# Side-chain edits at the interface of a minibinder with 8-oxo-dGTP diphosphatase

The target is an 8-oxo-dGTP diphosphatase from Bowdeniella, a type of enzyme that hydrolyses oxidized nucleotides. The site comprises a helical face running from His112 to Glu133, an adjacent patch containing Val66, Pro68, Asn69 and Trp74, and the tail ending at Pro154. All structures and effects on binding described here are computed, and none has been tested by experiment.

Target sequence: MVLVAAAALLRGSQLLCAQRSAPPELAGLWEFPGGKVEDGEEPRSAAHRELAEELGIEVELGELVVGPNADGSWPVLGDARMLVWRGEVVGGSPAALQDHADVRWVELAEAHTLAWIEVDRPILAALIALAGEESVLQRQDPQRLDQGPRRPTP

Starting binder sequence: MSLEEALDEFEDAFIEFYERREAAGLDPARDERINAIRIAMKAARKFPEVFVESEPGRAYLRARLENLPPEVREELRGPAERLLRAIDEAER

Predicted structure:
């Protein structure tokens, strides 16, 4: 079973998105950057290693974007599974050094407009929902706002 | 019933359930299992086709439904069972 370690790297309201350059069937599609966990390697260590190699960055990893598998991973292509940690860049400037054609900071709320690898789209949707919950809301005066559409999901 | 319809039905029932608990002075999101389905519904509301048309998205919905606390799953039995069935049918 292949395990992939990847990161959802946030800078304020922006997500770091990486455009694949290979293989031909995936070239041009966008993904969470990362790579395969090697034998004997801790998955978080694999994420750190892959991000340094591919993008030239150092990161601090936090909590997972929790997926449907028991270990919090997501099913992805070829019976592989992927762990996706939220995190931040703490060193270096992202650059497409290896395996990517482009790397870009994109407003998280608009990131879905990129042409993502299909299996990553539910992960992105979950991340967007999580980020909406984590916005530190004003607690000073809960002024009520009437909103006319279907009742929002609480 | 299509998967999209079952999803809408479940979300409506979930919202009603959630609001009843809040009206009773409870905070349902303190239960991580309820909070997980709440997050899933927010994601699916915004991007329903992503969860309808992809195997990982359907797996995510199934896992969240199956992990509901037993008393909550019983309260939401009808919509939950219809949604699980619609997910199963979409996997064929």
């Amino acid at each position: 079973m292949v395990l992939v370690a990847a990161a959802a790297l946030l800078r304020g309201s922006q997500l770091l998105c990486a455009q694949r350059s290979a293989p031909p069937e995936l070239a041009g599609l966008w993904e969470f950057p990362g790579g395969k966990v090697e034998d004997g390697e801790e998955p978080r260590s694999a994420a750190h290693r892959e991000l340094a190699e591919e993008l030239g960055i150092e990161v601090e990893l936090g909590e997972l974007v929790v997926g449907p598998n028991a270990d919090g991973s997501w099913p992805v292509l070829g019976d592989a599974r992927m762990l996706v940690w939220r995190g931040e860049v703490v060193g270096g400037s992202p650059a497409a050094l290896q395996d990517h054609a482009d790397v870009r900071w994109v407003e998280l709320a608009e990131a879905h407009t990129l042409a993502w690898i299909e299996v990553d789209r539910p992960i992105l949707a979950a991340l967007i929902a999580l980020a909406g919950e984590e916005s530190v809301l004003q607690r000073q005066d809960p002024q009520r706002l009437d909103q006319g559409p279907r009742r929002p999901t609480p | 019933m299509s998967l999209e319809e079952a999803l809408d039905e479940f979300e409506d029932a979930f919202i009603e359930f959630y609001e009843r608990r809040e009206a009773a002075g409870l905070d349902p999101a303190r239960d991580e299992r309820i909070n997980a389905i709440r997050i899933a519904m927010k994601a699916a509301r915004k991007f329903p086709e992503v969860f309808v048309e992809s195997e990982p998205g359907r797996a995510y919905l199934r896992a969240r439904l199956e992990n509901l606390p037993p008393e909550v799953r019983e309260e939401l039995r009808g919509p939950a069972e219809r949604l699980l069935r619609a997910i199963d049918e979409a996997e064929r």

The binder is a helical protein of 92 residues. Initially, its first helix meets the target's tail, and its second presents Arg38 and Lys42 to target Glu133. Binder Phe47 and the third helix lie against the helical face, while the fourth helix reaches target Pro68 and Trp74. Each variant is made from, and compared with, the best design so far, called the incumbent.

## Glu16 to Leu, Val50 to Ile and Glu55 to Ser

These edits are predicted to strengthen binding. Of the three binder positions, only 50 keeps steady contact with the target, lying against Arg121 and Pro122 before and after. Isoleucine offers more nonpolar surface there, which may help, although its contribution is not isolated. The binder also shifts, bringing its Ile39 onto target Ala126 and its Tyr60 onto Pro68, while its Pro56 exchanges Pro75 for Glu118. This variant becomes the incumbent.

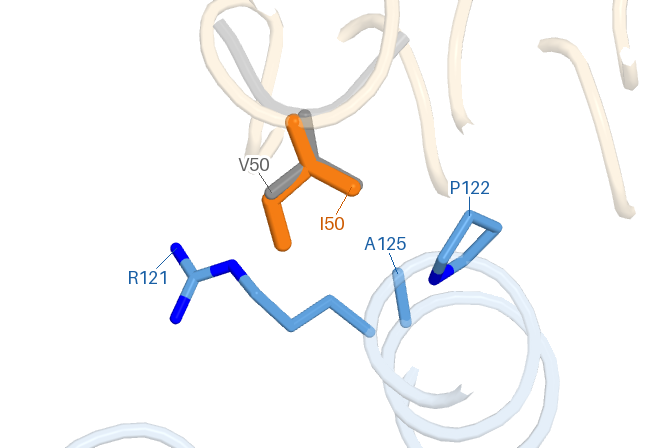
Binder Val50 to Ile, with the old side chain in gray, the new one in orange, and target Arg121, Pro122 and Ala125 in blue. Only one of the repeated predictions is pictured each time, with dashes for its possible hydrogen bonds; some don't hold up in repeat predictions, and the text doesn't count them.

## Arg38 to Lys, Lys42 to Arg and Arg64 to Lys

The modelled interface deteriorates sharply. Binder residues 38 and 42 still form salt bridges with target Glu133, but Lys64 loses the arginine's hydrogen bond to the backbone of target Val66. The binder moves, and its Ile39 and Tyr60 leave target Ala126 and Pro68. Conserving charge evidently does not guarantee the same fit, and the incumbent is retained.

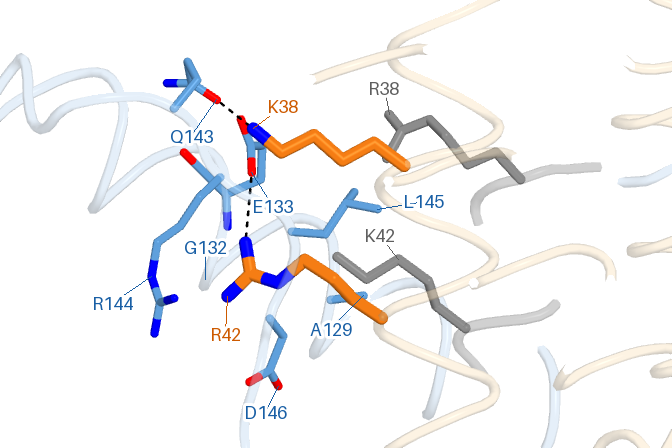
Binder Arg38 to Lys and Lys42 to Arg near target Ala129, Glu133 and Arg144.

## Glu32 to Asp, Ala59 to Lys and Tyr60 to Phe

The calculation strongly disfavors this combination and yields no reliable binding arrangement. In the incumbent, binder Glu32 and Ala59 only graze target Val66 and Pro75, whereas Tyr60 rests on Pro68 and Trp74. Removing its hydroxyl or crowding a lysine beside it could disturb that patch. The edits are discarded.

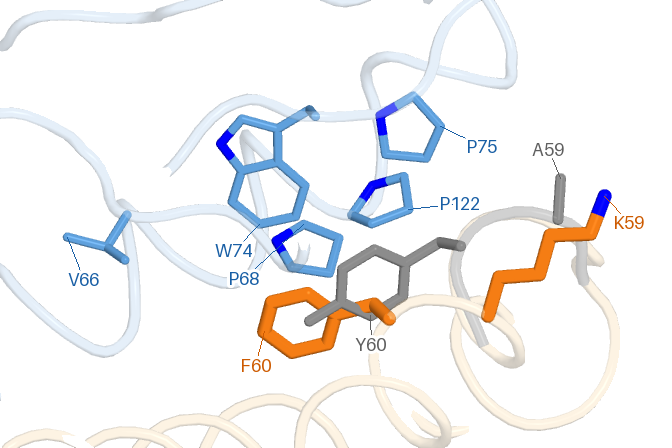
Binder Ala59 to Lys and Tyr60 to Phe, with target Pro68, Trp74 and Pro75.

## Ser54 to Lys and Asn67 to Val

This pair is expected to reduce affinity greatly. Binder Ser54 has only marginal contact with target Glu118, while binder Asn67 hydrogen-bonds to the backbone of target Pro68. Valine's side chain cannot make that bond, a plausible cost, although the variant's placement is too uncertain to confirm it. Neither edit is kept.

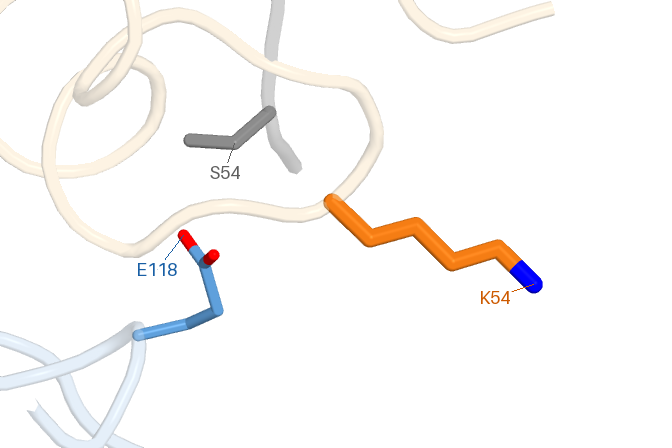
Binder Ser54 to Lys near target Glu118, with the variant superimposed on the incumbent's pose.

## Glu32 to Asp and Ala43 to His

The predicted effect is strongly negative, and the binder has no dependable pose. Its Ala43 normally sits against target Ala125, where the two helices probably leave little room for an imidazole ring. Asp32 has now appeared in two disfavored variants, however, so it cannot be excluded as a cause. The incumbent stands.

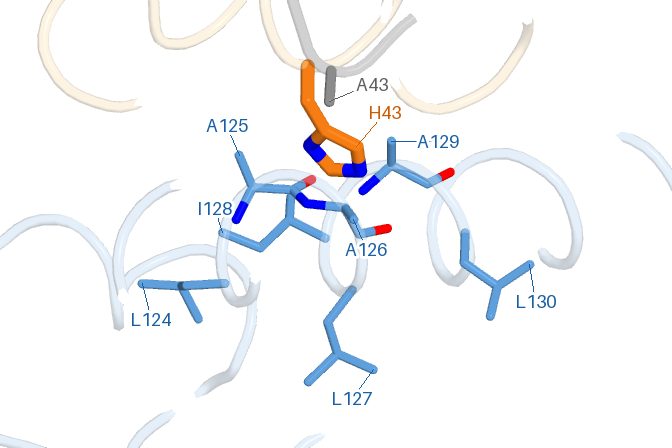
Binder Ala43 to His, overlaid on the incumbent's pose beside target Ala125, Ala126 and Ala129.

## Arg38 to Leu and Pro56 to Glu

Binding is predicted to weaken greatly. Leucine cannot reproduce the salt bridge from binder Arg38 to target Glu133, and glutamate replaces a proline lying against target Glu118 and Val119. With no credible complex to inspect, this variant alone cannot separate the two effects. It is set aside.

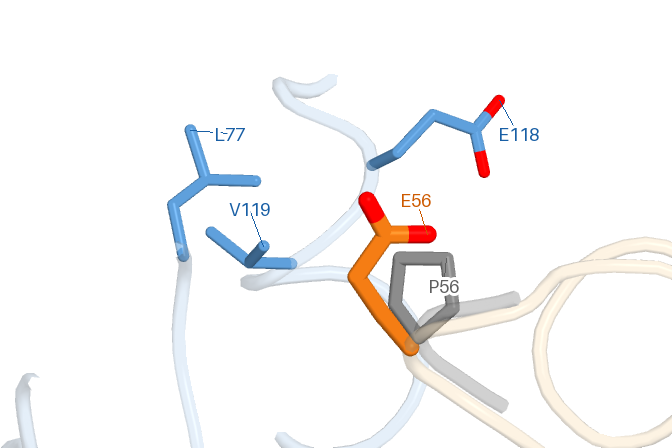
Binder Pro56 to Glu near target Glu118 and Val119, with the variant placed in the incumbent's pose.

## Pro56 to Glu and Arg64 to Leu

The calculation favors this pair. Binder Glu56 preserves the proline's contacts with target Glu118 and Val119, despite bringing like charges together. Leu64 gives up the hydrogen bond to target Val66 and only brushes Pro68. These contacts do not explain the gain, but they suggest that the bond is dispensable and that Leu38 was the likelier liability in the preceding variant. Both edits pass into the new incumbent.

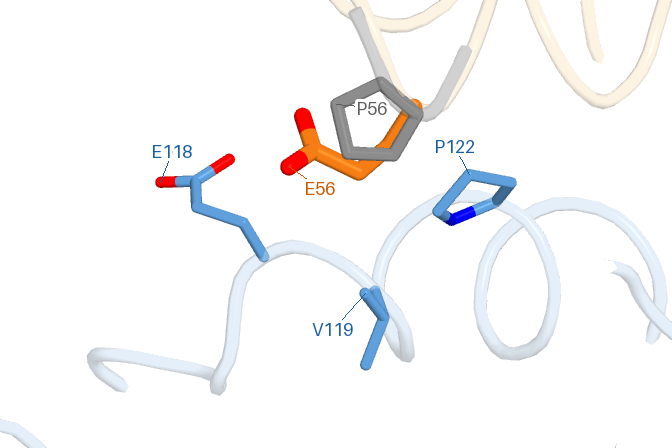
Binder Pro56 to Glu beside target Glu118, Val119 and Pro122.

## Leu16 to Glu and Ile50 to Leu

The modelled interface improves. Binder position 16 regains its original glutamate and still has no stable contact with the target. Leu50 remains against target Arg121 but loses the isoleucine's contact with Pro122, so added packing is not an evident explanation. Leucine generally suits a helix better than isoleucine, and glutamate suits an exposed surface, so either might help the binder's own fold. The variant becomes the incumbent.

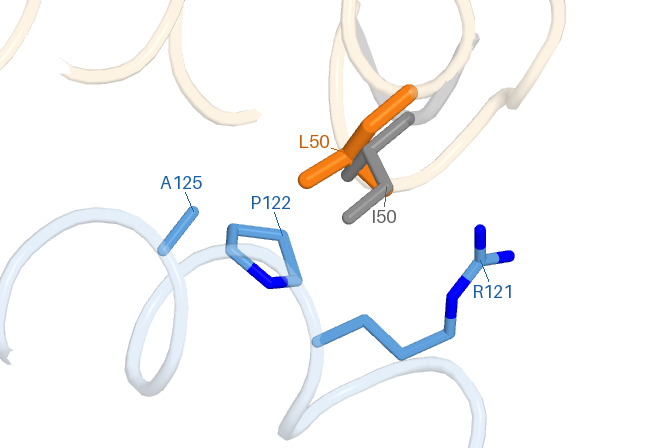
Binder Ile50 to Leu, with target Arg121, Pro122 and Ala125.

## Arg38 to Phe, Lys42 to Val and Ala63 to Phe

These edits are expected to reduce affinity severely, and no trustworthy pose emerges. They remove the binder's salt bridges to target Glu133 and put a large ring where binder Ala63 fits against target Pro68. Crowding at that proline is a plausible cause, although it is not tested separately. The incumbent is unchanged.

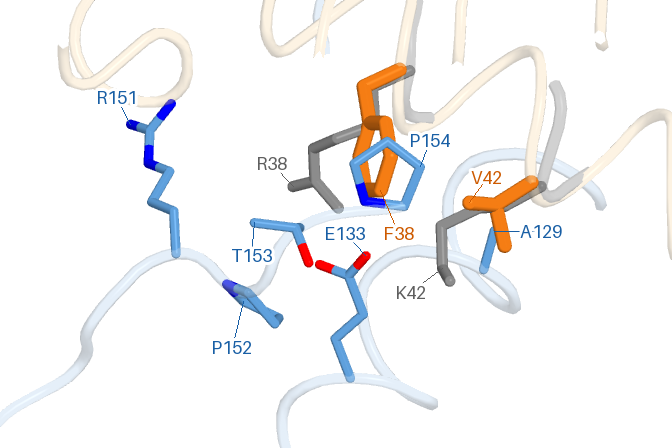
Binder Arg38 to Phe and Lys42 to Val, superimposed on the incumbent's pose near target Ala129, Glu133 and Pro154.

## Asn35 to Leu, Lys42 to His and Asn67 to Tyr

The predicted effect is large and negative, leaving the binder's position unresolved. Binder Asn35 has no lasting target contact to lose, but histidine is shorter than Lys42 and mostly neutral, making it a poorer partner for target Glu133. Tyrosine is probably too bulky to reproduce the hydrogen bond of binder Asn67 to target Pro68 and its fit against Asn69. None of the edits is carried forward.

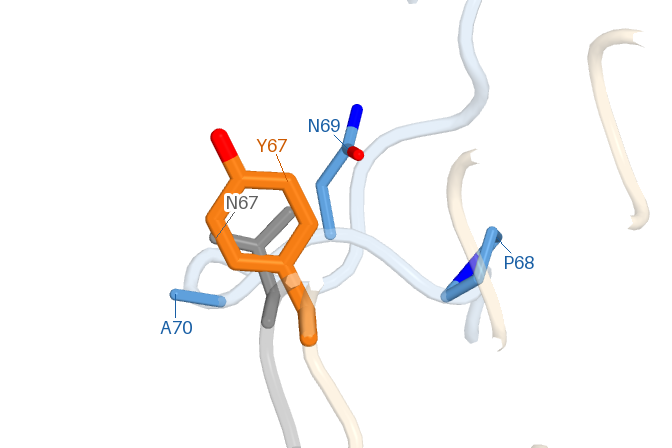
Binder Asn67 to Tyr beside target Pro68, Asn69 and Ala70.

## Glu22 to Ile and Asn67 to Glu

This variant is strongly disfavored by the calculation. Binder position 22 makes no steady target contact in either form. Glu67 still touches target Pro68 but loses the backbone hydrogen bond and the contact with Asn69. A carboxylate cannot donate a hydrogen bond as an amide does, which offers a likely explanation consistent with the valine and tyrosine variants. The incumbent remains.

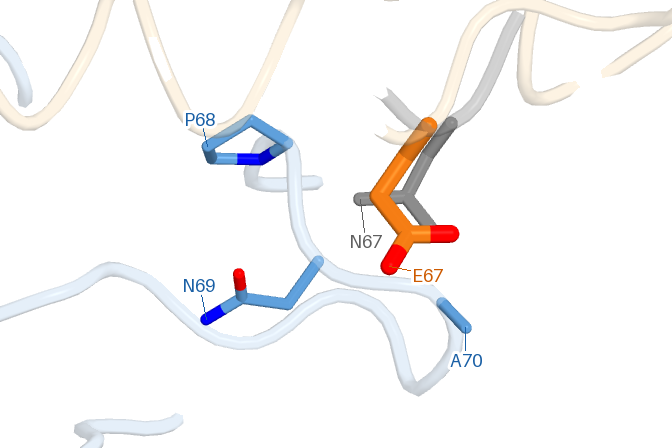
Binder Asn67 to Glu, with the target loop of Pro68, Asn69 and Ala70.

## Glu56 to Asp and Tyr60 to Phe

The modelled interface deteriorates markedly. Both binder side chains become smaller and lose target Pro122, although Asp56 retains Glu118 and Val119, and Phe60 retains Pro68 and Trp74. Binder Phe51 moves onto target Pro122 and Ala125, apparently without compensating. The reach of the longer side chains may therefore matter, and both are retained.

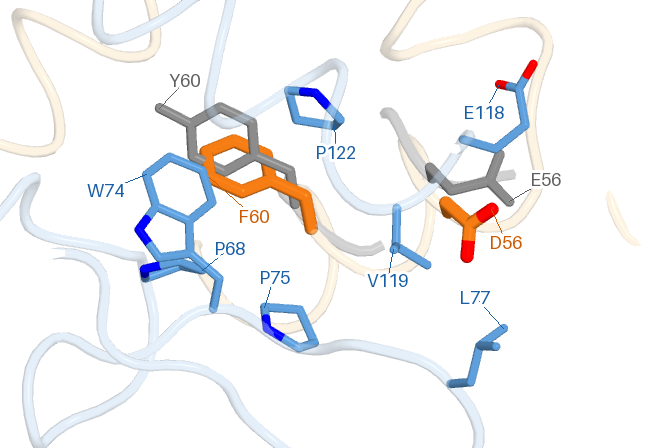
Binder Glu56 to Asp and Tyr60 to Phe among target Pro68, Trp74, Glu118, Val119 and Pro122.

## Leu50 to Phe and Gly57 to Trp

These edits are predicted to weaken binding substantially. Binder Phe50 keeps target Arg121 and reaches His112, but Trp57 finds no steady partner where glycine lay just within reach of target Pro122. The pose shifts and binder Glu56 loses Pro122, suggesting that the added bulk displaces the binder. The variant is dropped.

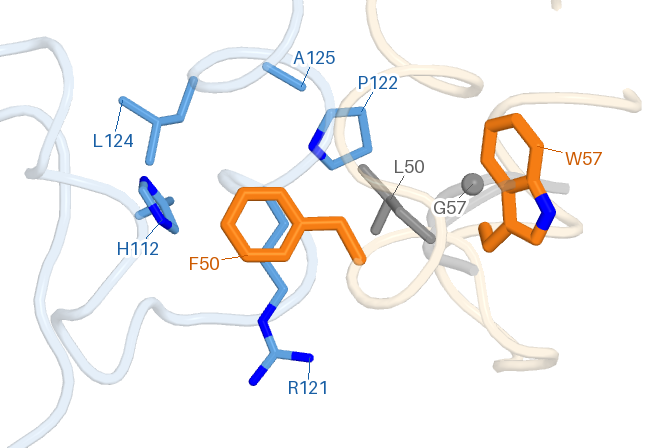
Binder Leu50 to Phe and Gly57 to Trp near target His112, Arg121 and Pro122.

## Asp12 to Glu, Arg38 to Phe and Lys42 to Val

Predicted binding is essentially unchanged. Binder position 12 has no steady target contact before or after. The salt bridges to target Glu133 disappear, but Phe38 lies against Glu133 and Pro152, and Val42 against Ala129 and Glu133, with binder Ile39 joining them. Nonpolar packing thus seems able to replace the charge pairs, which points to Phe63 as the liability when these edits appeared earlier. With no gain, the incumbent is kept.

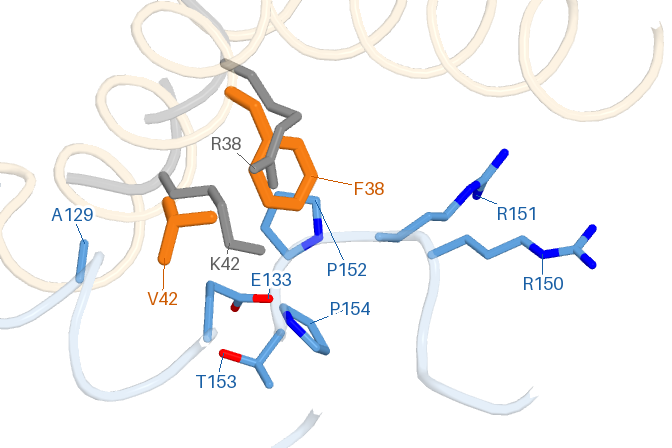
Binder Arg38 to Phe and Lys42 to Val beside target Ala129, Glu133 and Pro152.

## Arg33 to Leu and Phe47 to Tyr

A large reduction in affinity is expected. Binder position 33 stays without regular target contact, and Tyr47 meets the same target residues as phenylalanine: His112, Ala125 and Ile128. Binder Phe51 again takes over target Pro122 from Glu56. These small changes do not readily explain the result, though burying a hydroxyl in a largely nonpolar patch could be costly. Both edits are discarded.

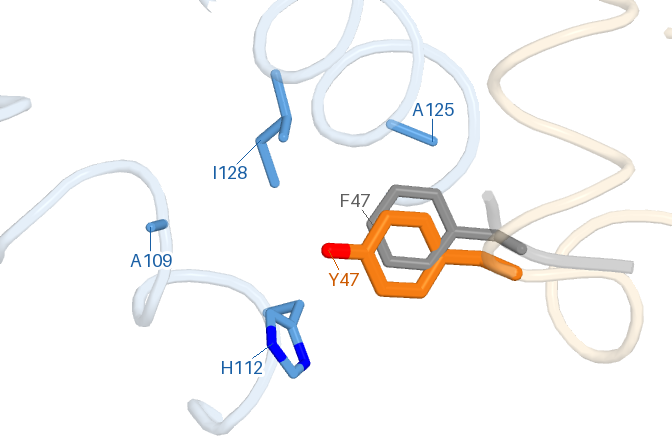
Binder Phe47 to Tyr, with target Ala109, His112, Ala125 and Ile128.

## Ala29 to Asp and Glu56 to Lys

The predicted effect is strongly negative. The electrostatics look attractive, since binder Asp29 gains a salt bridge with target Arg144 and Lys56 removes the like-charge pairing with target Glu118. Yet Lys56 forms no salt bridge and loses target Pro122, while binder Leu64 slips off Pro68. Fit may count for more than charge here, and the incumbent holds.

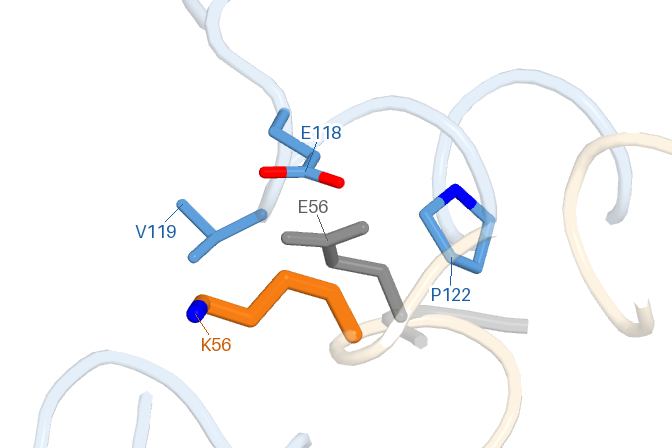
Binder Glu56 to Lys near target Glu118, Val119 and Pro122.

## Tyr60 to Ser and Ala63 to Ser

Binding is predicted to weaken sharply, with no convincing placement of the binder. Ser60 lacks the ring that spans target Pro68, Trp74 and Pro122, and Ser63 introduces a polar group at the contact with Pro68. Loss of this nonpolar cover is a likely cause. The incumbent is retained.

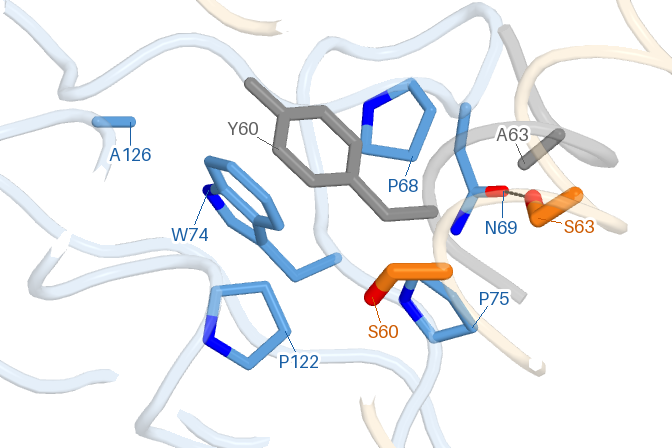
Binder Tyr60 to Ser and Ala63 to Ser, with target Pro68, Trp74 and Pro122.

## The final design and the requirements of the site

The best design is the incumbent established by Leu16 to Glu and Ile50 to Leu. Its net edits are Val50 to Leu, Glu55 to Ser, Pro56 to Glu and Arg64 to Leu. The calculation favors it greatly over the start and models its interface with confidence.

Final binder sequence: MSLEEALDEFEDAFIEFYERREAAGLDPARDERINAIRIAMKAARKFPELFVESSEGRAYLRALLENLPPEVREELRGPAERLLRAIDEAER

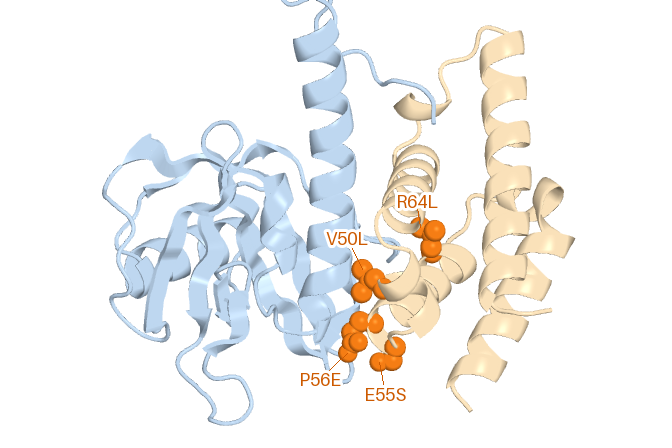
The final complex, with the target in pale blue, the binder in pale orange and side chains that differ from the start as orange spheres.

Because the edits came in groups, preferences at individual positions remain inferences. Along the target's helical face, the predictions favor close, largely nonpolar packing: binder Ile39 on Ala126 and Leu130, a small Ala43 on Ala125, Phe47 on His112, Ala125 and Ile128, and an aliphatic Leu50 on Arg121. At binder position 56 they favor glutamate, which reaches target Val119 and Pro122, despite the nearby Glu118.

Around target Pro68, they favor binder Tyr60 extending to Trp74 and Pro122, a small Ala63, Leu64, and the amide of Asn67 for its backbone hydrogen bond. Target Glu133 accepts either salt bridges from binder Arg38 and Lys42 or packing from Phe38 and Val42 together.

The predictions argue against added bulk at binder positions 43, 57 and 63, a hydroxyl at 47, a smaller side chain at 60, and loss of the amide at 67. Overall, they favor preserving the fit around target Pro68, Pro122 and Ala125 over adding charge pairs.